# Fitting a minibinder to a SnoaL-like protein

The target, a SnoaL-like domain-containing protein from Aeromicrobium: MTDDLHARIDRLERHELARSMAAAYAVTVDEGDPARIAALFAPDGTLTIPSGTLQGREEIAAFYAERVADADRRHFVTNVATHATDSATTISVSAYFLYTSREPDRSALGWGRYDDLIDASRTTPLLLAKTITPAVFTDLEEGWPS

The starting binder, 81 residues in three helices: MRKEEMEELQRKYNRKLDELFEKFGGTPEFFKYAKELAKEVREEIKEVKKEIKRNPDDEDLREFLRFLRRILFRLQGFDMA

Here is the predicted structure of the unmutated complex.
């Protein structure tokens, strides 16, 4: 079946909106304002990390408020892929991230993955769900422990 | 450091980690307490590394260091969020 031009453009725009959230999250989290980070999520959005799932903006903001406050950090998001879901306006995004930080008592490096569900129904996309899977984290002084 | 002391510390850190996940898993408060425990584990790592410099062939110390690093990853991996 041949898609009409408008449907193709709409699909491309939704995928671009979802992809754009990868960079928006990285920039926003590096700025370090817990409320602005939580606002990237839908009001009932979830953040899943190995310790469990945080539900809604209040819990998510509190999580980011408890993180290392004195770090000069950067997230670099790469290998971003977007995939359709059963919903025409919900887009799945997978990516790798590289994390670096300078902290008062260490410099750190690590990587992991993001697996996100994005509500791309509006021009300002929202995270319905973000799953963060850390893979490697080390103090640069230590090198890569075996 | 003696092997018995290392084994006792392993039991302590496993217990503290288990309690942390049981009591605070899935809550924002988890990260406050994880950060506090991580500082304790980092200090232990510093001491063990000094011991390894003095006893570089001690396999028990190397195994203990590997254990401490695994604990630390479970406590700090969330810093990358």
């Amino acid at each position: 079946m041949t898609d009409d031009l408008h449907a193709r453009i709409d699909r491309l725009e939704r995928h671009e909106l979802a992809r754009s959230m990868a960079a928006a999250y990285a920039v926003t989290v590096d700025e370090g304002d817990p409320a602005r980070i939580a606002a990237l999520f839908a009001p009932d959005g979830t953040l899943t990390i190995p310790s469990g799932t945080l539900q809604g903006r209040e819990e998510i903001a509190a999580f980011y408020a408890e993180r290392v406050a004195d770090a000069d950090r950067r997230h670099f998001v790469t290998n971003v892929a977007t995939h359709a879901t059963d919903s025409a306006t919900t887009i799945s995004v997978s990516a790798y991230f590289l994390y670096t930080s300078r902290e008062p008592d260490r410099s750190a490096l690590g990587w992991g993955r993001y697996d996100d569900l994005i509500d791309a129904s509006r021009t300002t996309p929202l995270l319905l769900a973000k799953t963060i899977t850390p893979a490697v984290f080390t103090d640069l002084e230590e090198g890569w422990p075996s | 450091m003696r092997k018995e002391e290392m084994e006792e510390l392993q039991r302590k850190y496993n217990r503290k980690l288990d309690e942390l996940f049981e009591k605070f898993g899935g809550t924002p408060e988890f990260f406050k307490y994880a950060k506090e425990l991580a500082k304790e584990v980092r200090e232990e790592i510093k001491e063990v590394k000094k011991e390894i410099k003095r006893n570089p062939d001690d396999e028990d110390l190397r195994e203990f260091l590997r254990f401490l690093r695994r604990i630390l990853f479970r406590l700090q991996g969330f810093d990358m969020a």

The site includes the target's Ile49–Leu54 stretch, its helix around Phe63, and strands bearing His75, Tyr99 and Phe137. All structures and binding changes here are computed, not measured. Each mutant is compared with the template, the best design so far. Swaps always name binder residues.

## The binder's loop and tail

Q: Consider Pro28→Glu, Phe30→Gln and Phe31→Val. Do they raise, lower or preserve predicted binding?

A: They lower it. The original side chains rest against the target's Leu54, Ser51 and Phe63, respectively. Smaller or more polar replacements may weaken that packing, but the mutant cannot be placed reliably, so its contacts are unknown.

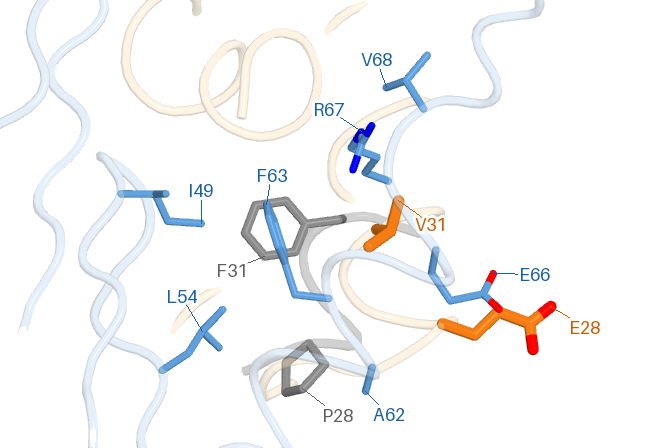
Phe31→Val and Pro28→Glu with target Leu54 and Phe63; close-ups show old side chains gray, new ones orange and target residues blue. Each close-up shows one of several predicted models, with close polar atoms joined by dashes; the text follows the consensus of the predictions, so the two can differ.

Q: Is a mutant with Phe73→Trp, Met80→Ala and Ala81→Gln predicted to bind less well than the template?

A: Yes, less well, and its position is uncertain. Met80 normally nestles among the target's Phe97, Tyr99 and Phe137. Alanine could leave a gap there, while the two larger replacements could crowd their surroundings.

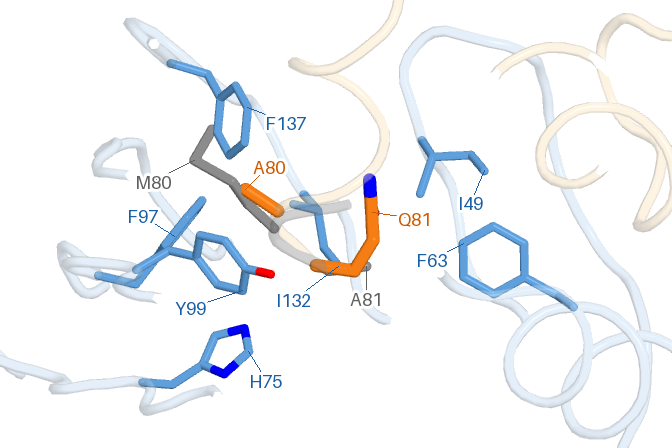
Met80→Ala and Ala81→Gln with target His75, Phe97 and Tyr99.

## The helices and the target's charged rim

Q: Quick check on Phe21→Tyr, Lys49→Arg and Gln76→Met: predicted gain, loss or wash?

A: A gain. Tyr21 still touches target Ser51, and Arg49 moves a salt bridge from target Glu142 to Glu141. Met76 gives up a hydrogen bond to target Arg106 but stays against Phe137, whose ring plausibly suits a nonpolar neighbor. The binder's Arg42 also pairs with target Asp139. All three swaps enter the template.

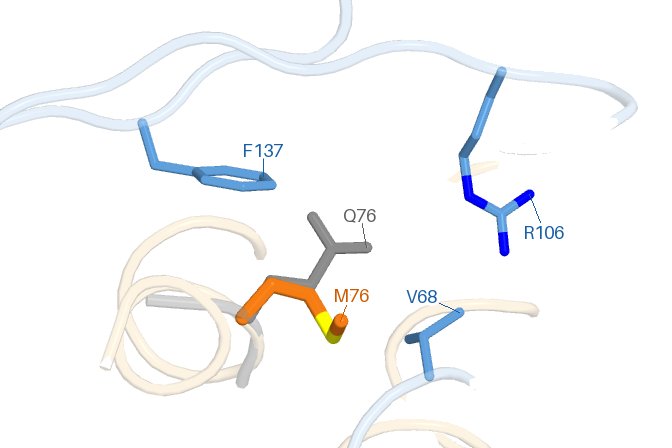
Gln76→Met with target Arg106 and Phe137.

Q: What do Pro28→Ala and Phe31→Leu do to predicted binding?

A: They raise it. Ala28 trades target Leu54 for Phe63. Leu31 also reaches Phe63 while keeping the target's Glu66 and Arg67, perhaps because leucine fits this helix better than a rigid ring. The binder's Lys35 gains a salt bridge to target Glu66. Both swaps are carried forward.

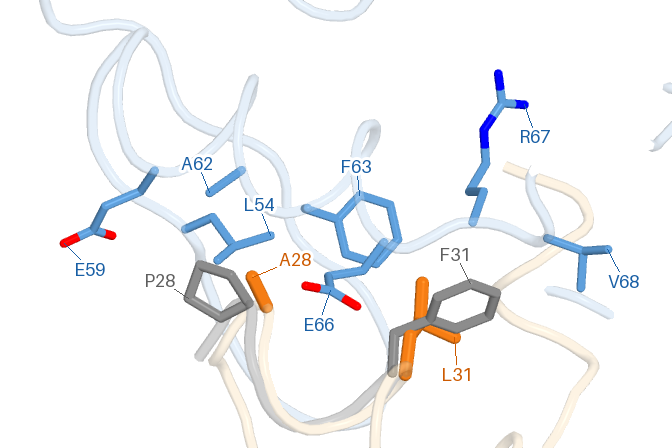
Pro28→Ala and Phe31→Leu with target Ala62, Phe63 and Glu66.

Q: Do Ile45→Met, Arg54→Lys and Arg69→Lys weaken predicted binding?

A: Yes, so the template stays. Binder positions 45 and 54 have no lasting target contact before or after. Arg69 hydrogen-bonds to target Thr138, and the shorter lysine does not, which may explain the drop.

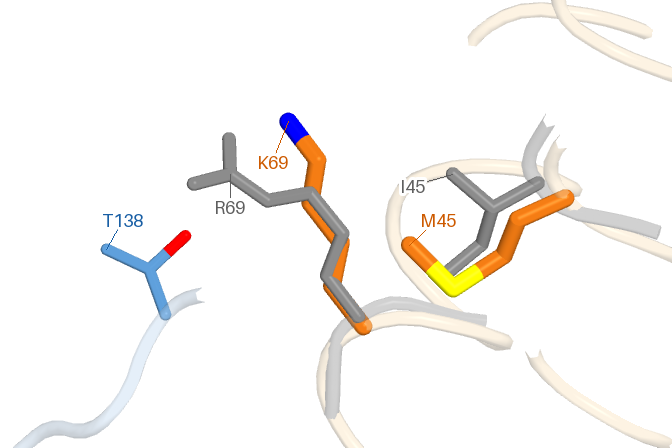
Arg69→Lys and Ile45→Met with target Thr138.

Q: Lys32→Arg with Arg42→Tyr: gain, loss or wash?

A: A predicted loss. Arg32 forms a salt bridge with target Glu66 as the binder's Lys35 loses its own. Tyr42 removes a positive charge beside target Arg106 but forfeits the bridge to Asp139, which may matter more than the repulsion.

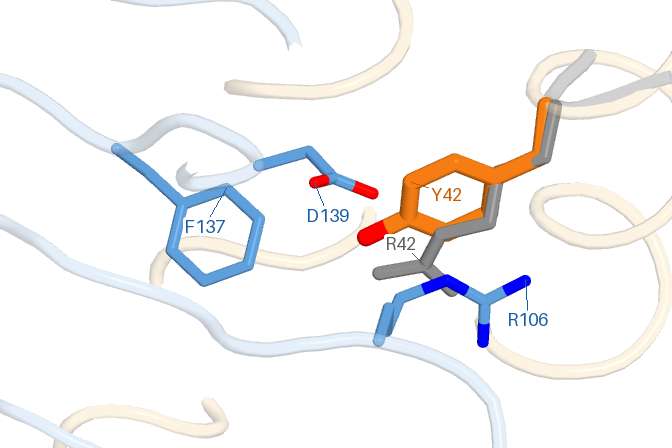
Arg42→Tyr with target Arg106 and Asp139.

Q: Consider Ala28→Pro, Lys39→Glu and Arg42→Tyr. Which way does predicted binding move?

A: Down. Pro28 reaches the target's Leu54 and Glu59 but leaves Phe63, and the formerly idle position 39 pairs with target Arg106. Tyr42 again cannot form a salt bridge to target Asp139, although the binder's Arg49 now does. Tyr42 is a suspect in both mutants, but is never tested alone.

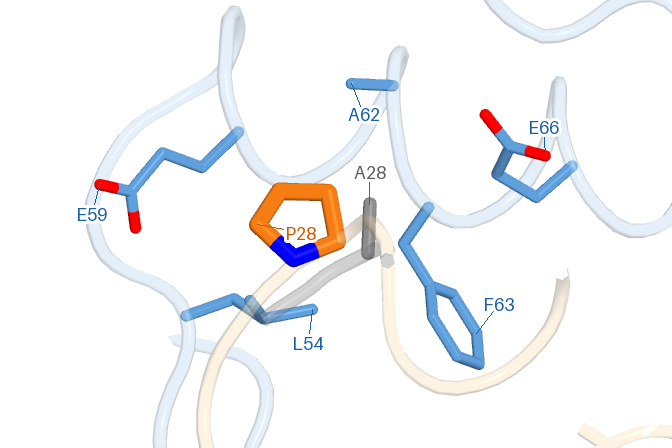
Ala28→Pro with target Leu54, Glu59 and Ala62.

## The third helix and the tail

Q: Is Met80→Val with Ala81→Trp expected to bind less well than the template?

A: Yes, far less well, and no dependable arrangement emerges. In the template, Met80's backbone bonds to target His75 and Ala81 tucks against the target's Phe63 and Tyr64. Short, branched valine probably cannot fill methionine's aromatic pocket, and tryptophan may be too large for alanine's space.

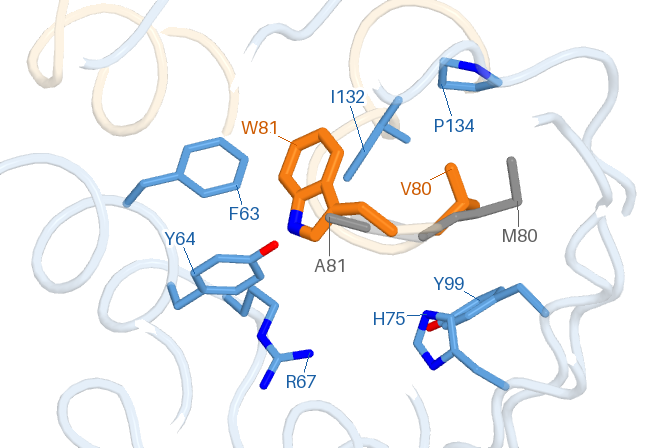
Ala81→Trp and Met80→Val with target Tyr64, His75 and Tyr99.

Q: Phe73→Lys, Gly77→Asp and Asp79→Asn: gain, loss or wash?

A: A predicted loss. Phe73 covers the target's Pro134 through Phe137, whereas lysine keeps only Ala135 and Phe137. Asp77 leans on target Pro134, and neutral Asn79 loses the salt bridge to target Arg73. Added charge on a nonpolar strand and a missing ion pair could both contribute.

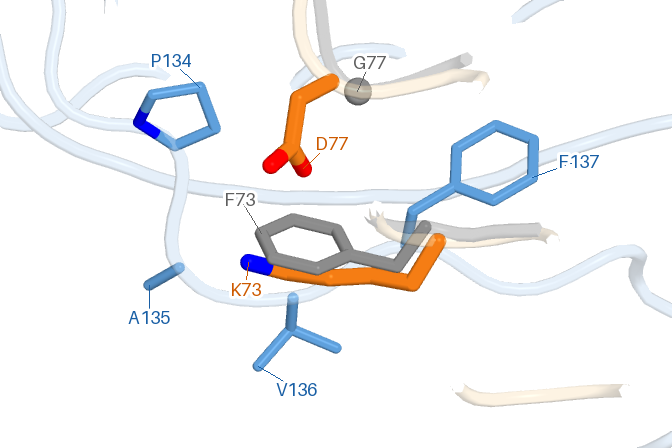
Phe73→Lys and Gly77→Asp with target Pro134 through Phe137.

Q: Do Lys35→Asn and Phe78→Asn raise, lower or preserve predicted binding?

A: They roughly preserve it, and the template is unchanged. Asn35 loses its bonds to target Glu66. Asn78 covers less surface than phenylalanine but keeps the target's Ile49 and Phe63 and adds hydrogen bonds to Ser51. These changes may offset one another.

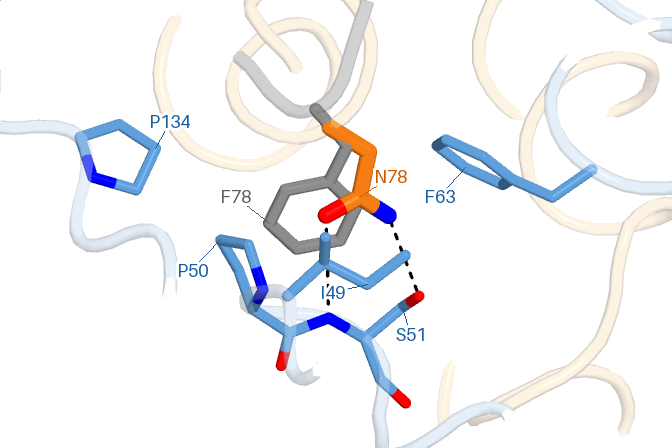
Phe78→Asn with target Ile49, Ser51 and Phe63.

## Around the target's Ser51 and Phe63

Q: Does the mutant with Gly26→Thr, Leu31→Gln and Arg49→His bind less well in the model?

A: Yes. Thr26 touches the target's Gly52 and Leu54 but loses glycine's backbone bond to Ser51, which the binder's Gly25 picks up. Gln31 puts a polar group against target Phe63, and His49 loses the bridge to target Glu141. Any of these could be costly.

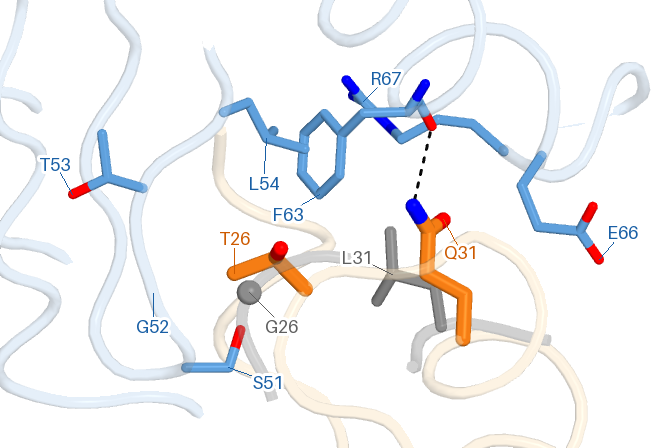
Gly26→Thr and Leu31→Gln with target Ser51, Leu54 and Phe63.

Q: Gly25→Ala with Asp79→Glu: gain, loss or wash?

A: A predicted loss. Position 25 only grazes target Ser51 either way. Glu79 keeps the salt bridge to target Arg73 but loses aspartate's packing against Arg67 and Val68 and its bond to the Val68 backbone. Length, as well as charge, seems to matter here.

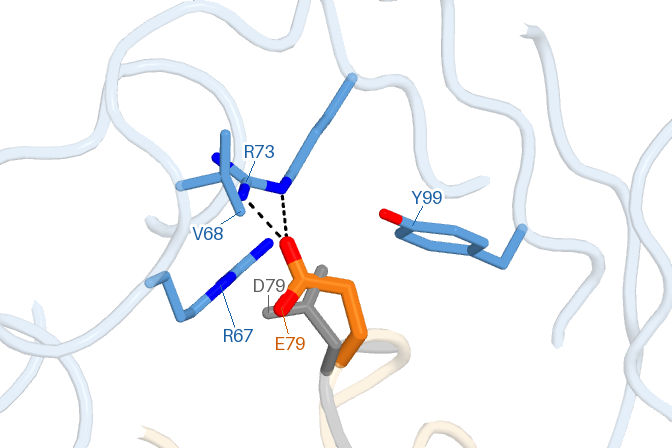
Asp79→Glu with target Arg67, Val68 and Arg73.

Q: Consider Ala28→Pro, Lys32→Arg and Phe78→Pro. How does predicted binding respond?

A: It rises. Pro28 now spans the target's Leu54, Glu59, Ala62 and Phe63, and Arg32 takes over the Glu66 bridge from the binder's Lys35. Pro78 makes only faint contact, and the binder's Asp79 no longer sits near the like charge of target Glu103. Pro28 and Arg32 each appear in an earlier loss, so context seems important. Proline at 78 may help shape the tail. All three join the template.

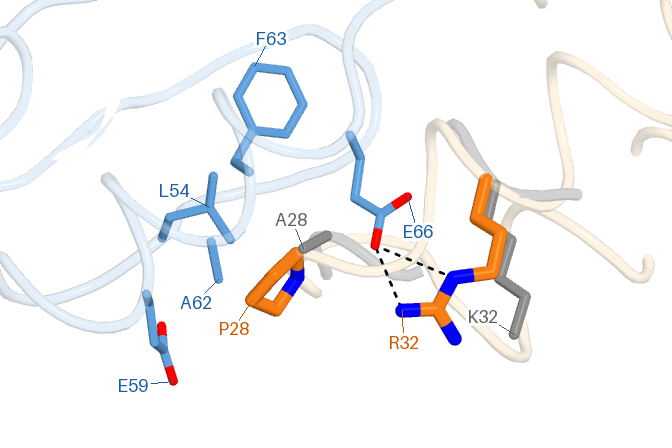
Ala28→Pro and Lys32→Arg with target Leu54, Phe63 and Glu66.

Q: Are Gly25→Gln, Gly26→Lys and Leu31→Phe predicted to weaken binding?

A: Yes, greatly. Gln25 presses on target Ser51 and Lys26 keeps the backbone bond there, but Phe31 loses target Phe63. The binder's Pro28 also slips off the target's Leu54, Glu59 and Phe63. Replacing flexible glycines and enlarging position 31 may displace the loop.

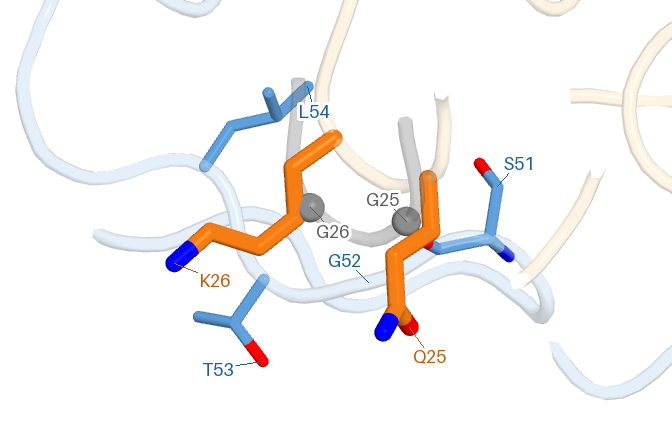
Gly26→Lys and Gly25→Gln with target Ser51 through Leu54.

Q: Lys35→Arg, Phe73→Asp and Pro78→Ile: gain, loss or wash?

A: A predicted loss. Arg35 keeps lysine's contacts, and Ile78 settles against the target's Pro50, Ser51 and Phe63. Asp73 bonds to the backbone of target Phe137 but abandons Pro134 and Ala135. As with lysine, a charged residue seems a poor substitute for the ring.

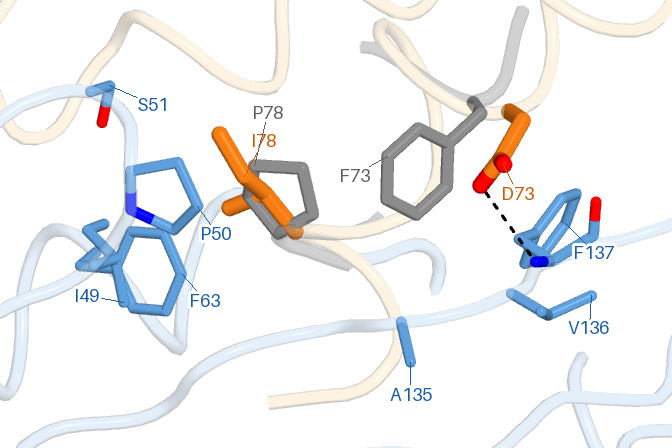
Phe73→Asp and Pro78→Ile with target Ser51, Phe63 and Phe137.

Q: Do Tyr21→Ile, Pro28→Leu and Pro78→Ile raise, lower or preserve predicted binding?

A: They lower it sharply. Ile21 no longer reaches target Ser51, Leu28 loses the target's Leu54 and Glu59, and the binder's Arg32 parts from target Glu66. Ile78 touches the target's Ile49 and Phe63, but losing two prolines may disturb the backbone more than that packing repays.

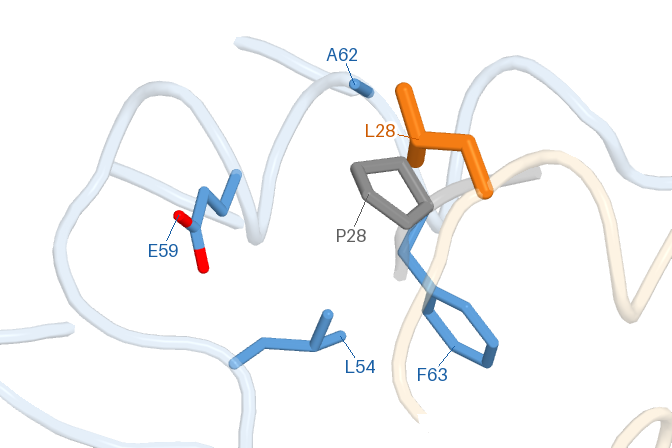
Pro28→Leu with target Leu54, Ala62 and Phe63.

## What this target wants

The best design carries Tyr21, Leu31, Arg32, Arg49, Met76 and Pro78. It is predicted to bind far better than the start, with a confidently modelled interface.

Its sequence: MRKEEMEELQRKYNRKLDELYEKFGGTPEFLRYAKELAKEVREEIKEVRKEIKRNPDDEDLREFLRFLRRILFRLMGPDMA

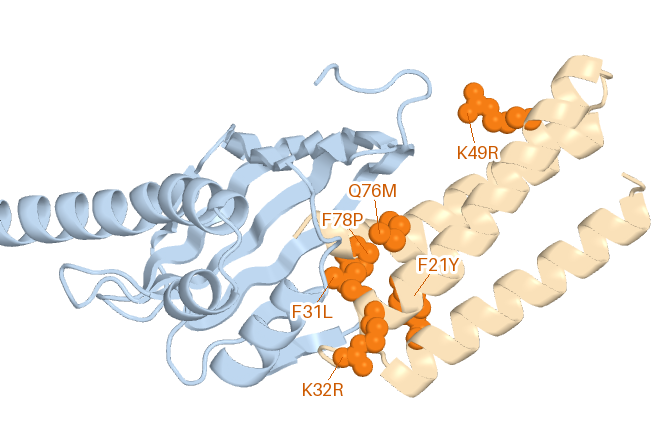
The final complex, with the target pale blue, the binder pale orange and side chains that differ from the start as orange spheres.

Because swaps come in groups, the lesson for any one position is an inference. The predictions favor a nonpolar anchor at the binder's end: Met80 in the target's aromatic pocket, a small Ala81, and Phe73 and Met76 against target Phe137. Between them, a short, acidic Asp79 meets target Arg73, while position 78 needs no large ring.

On the other side, they favor an aromatic residue at binder position 21, glycines at 25 and 26 beside target Ser51, and a compact Pro28 and medium-sized Leu31 against target Phe63. Around the rim, binder arginines at 32, 42 and 49 pair with the target's Glu66, Asp139 and Glu141.

The predictions argue against shortening Met80, enlarging Ala81 or the loop glycines, putting charge at binder position 73, or trading the rim's arginines for neutral residues.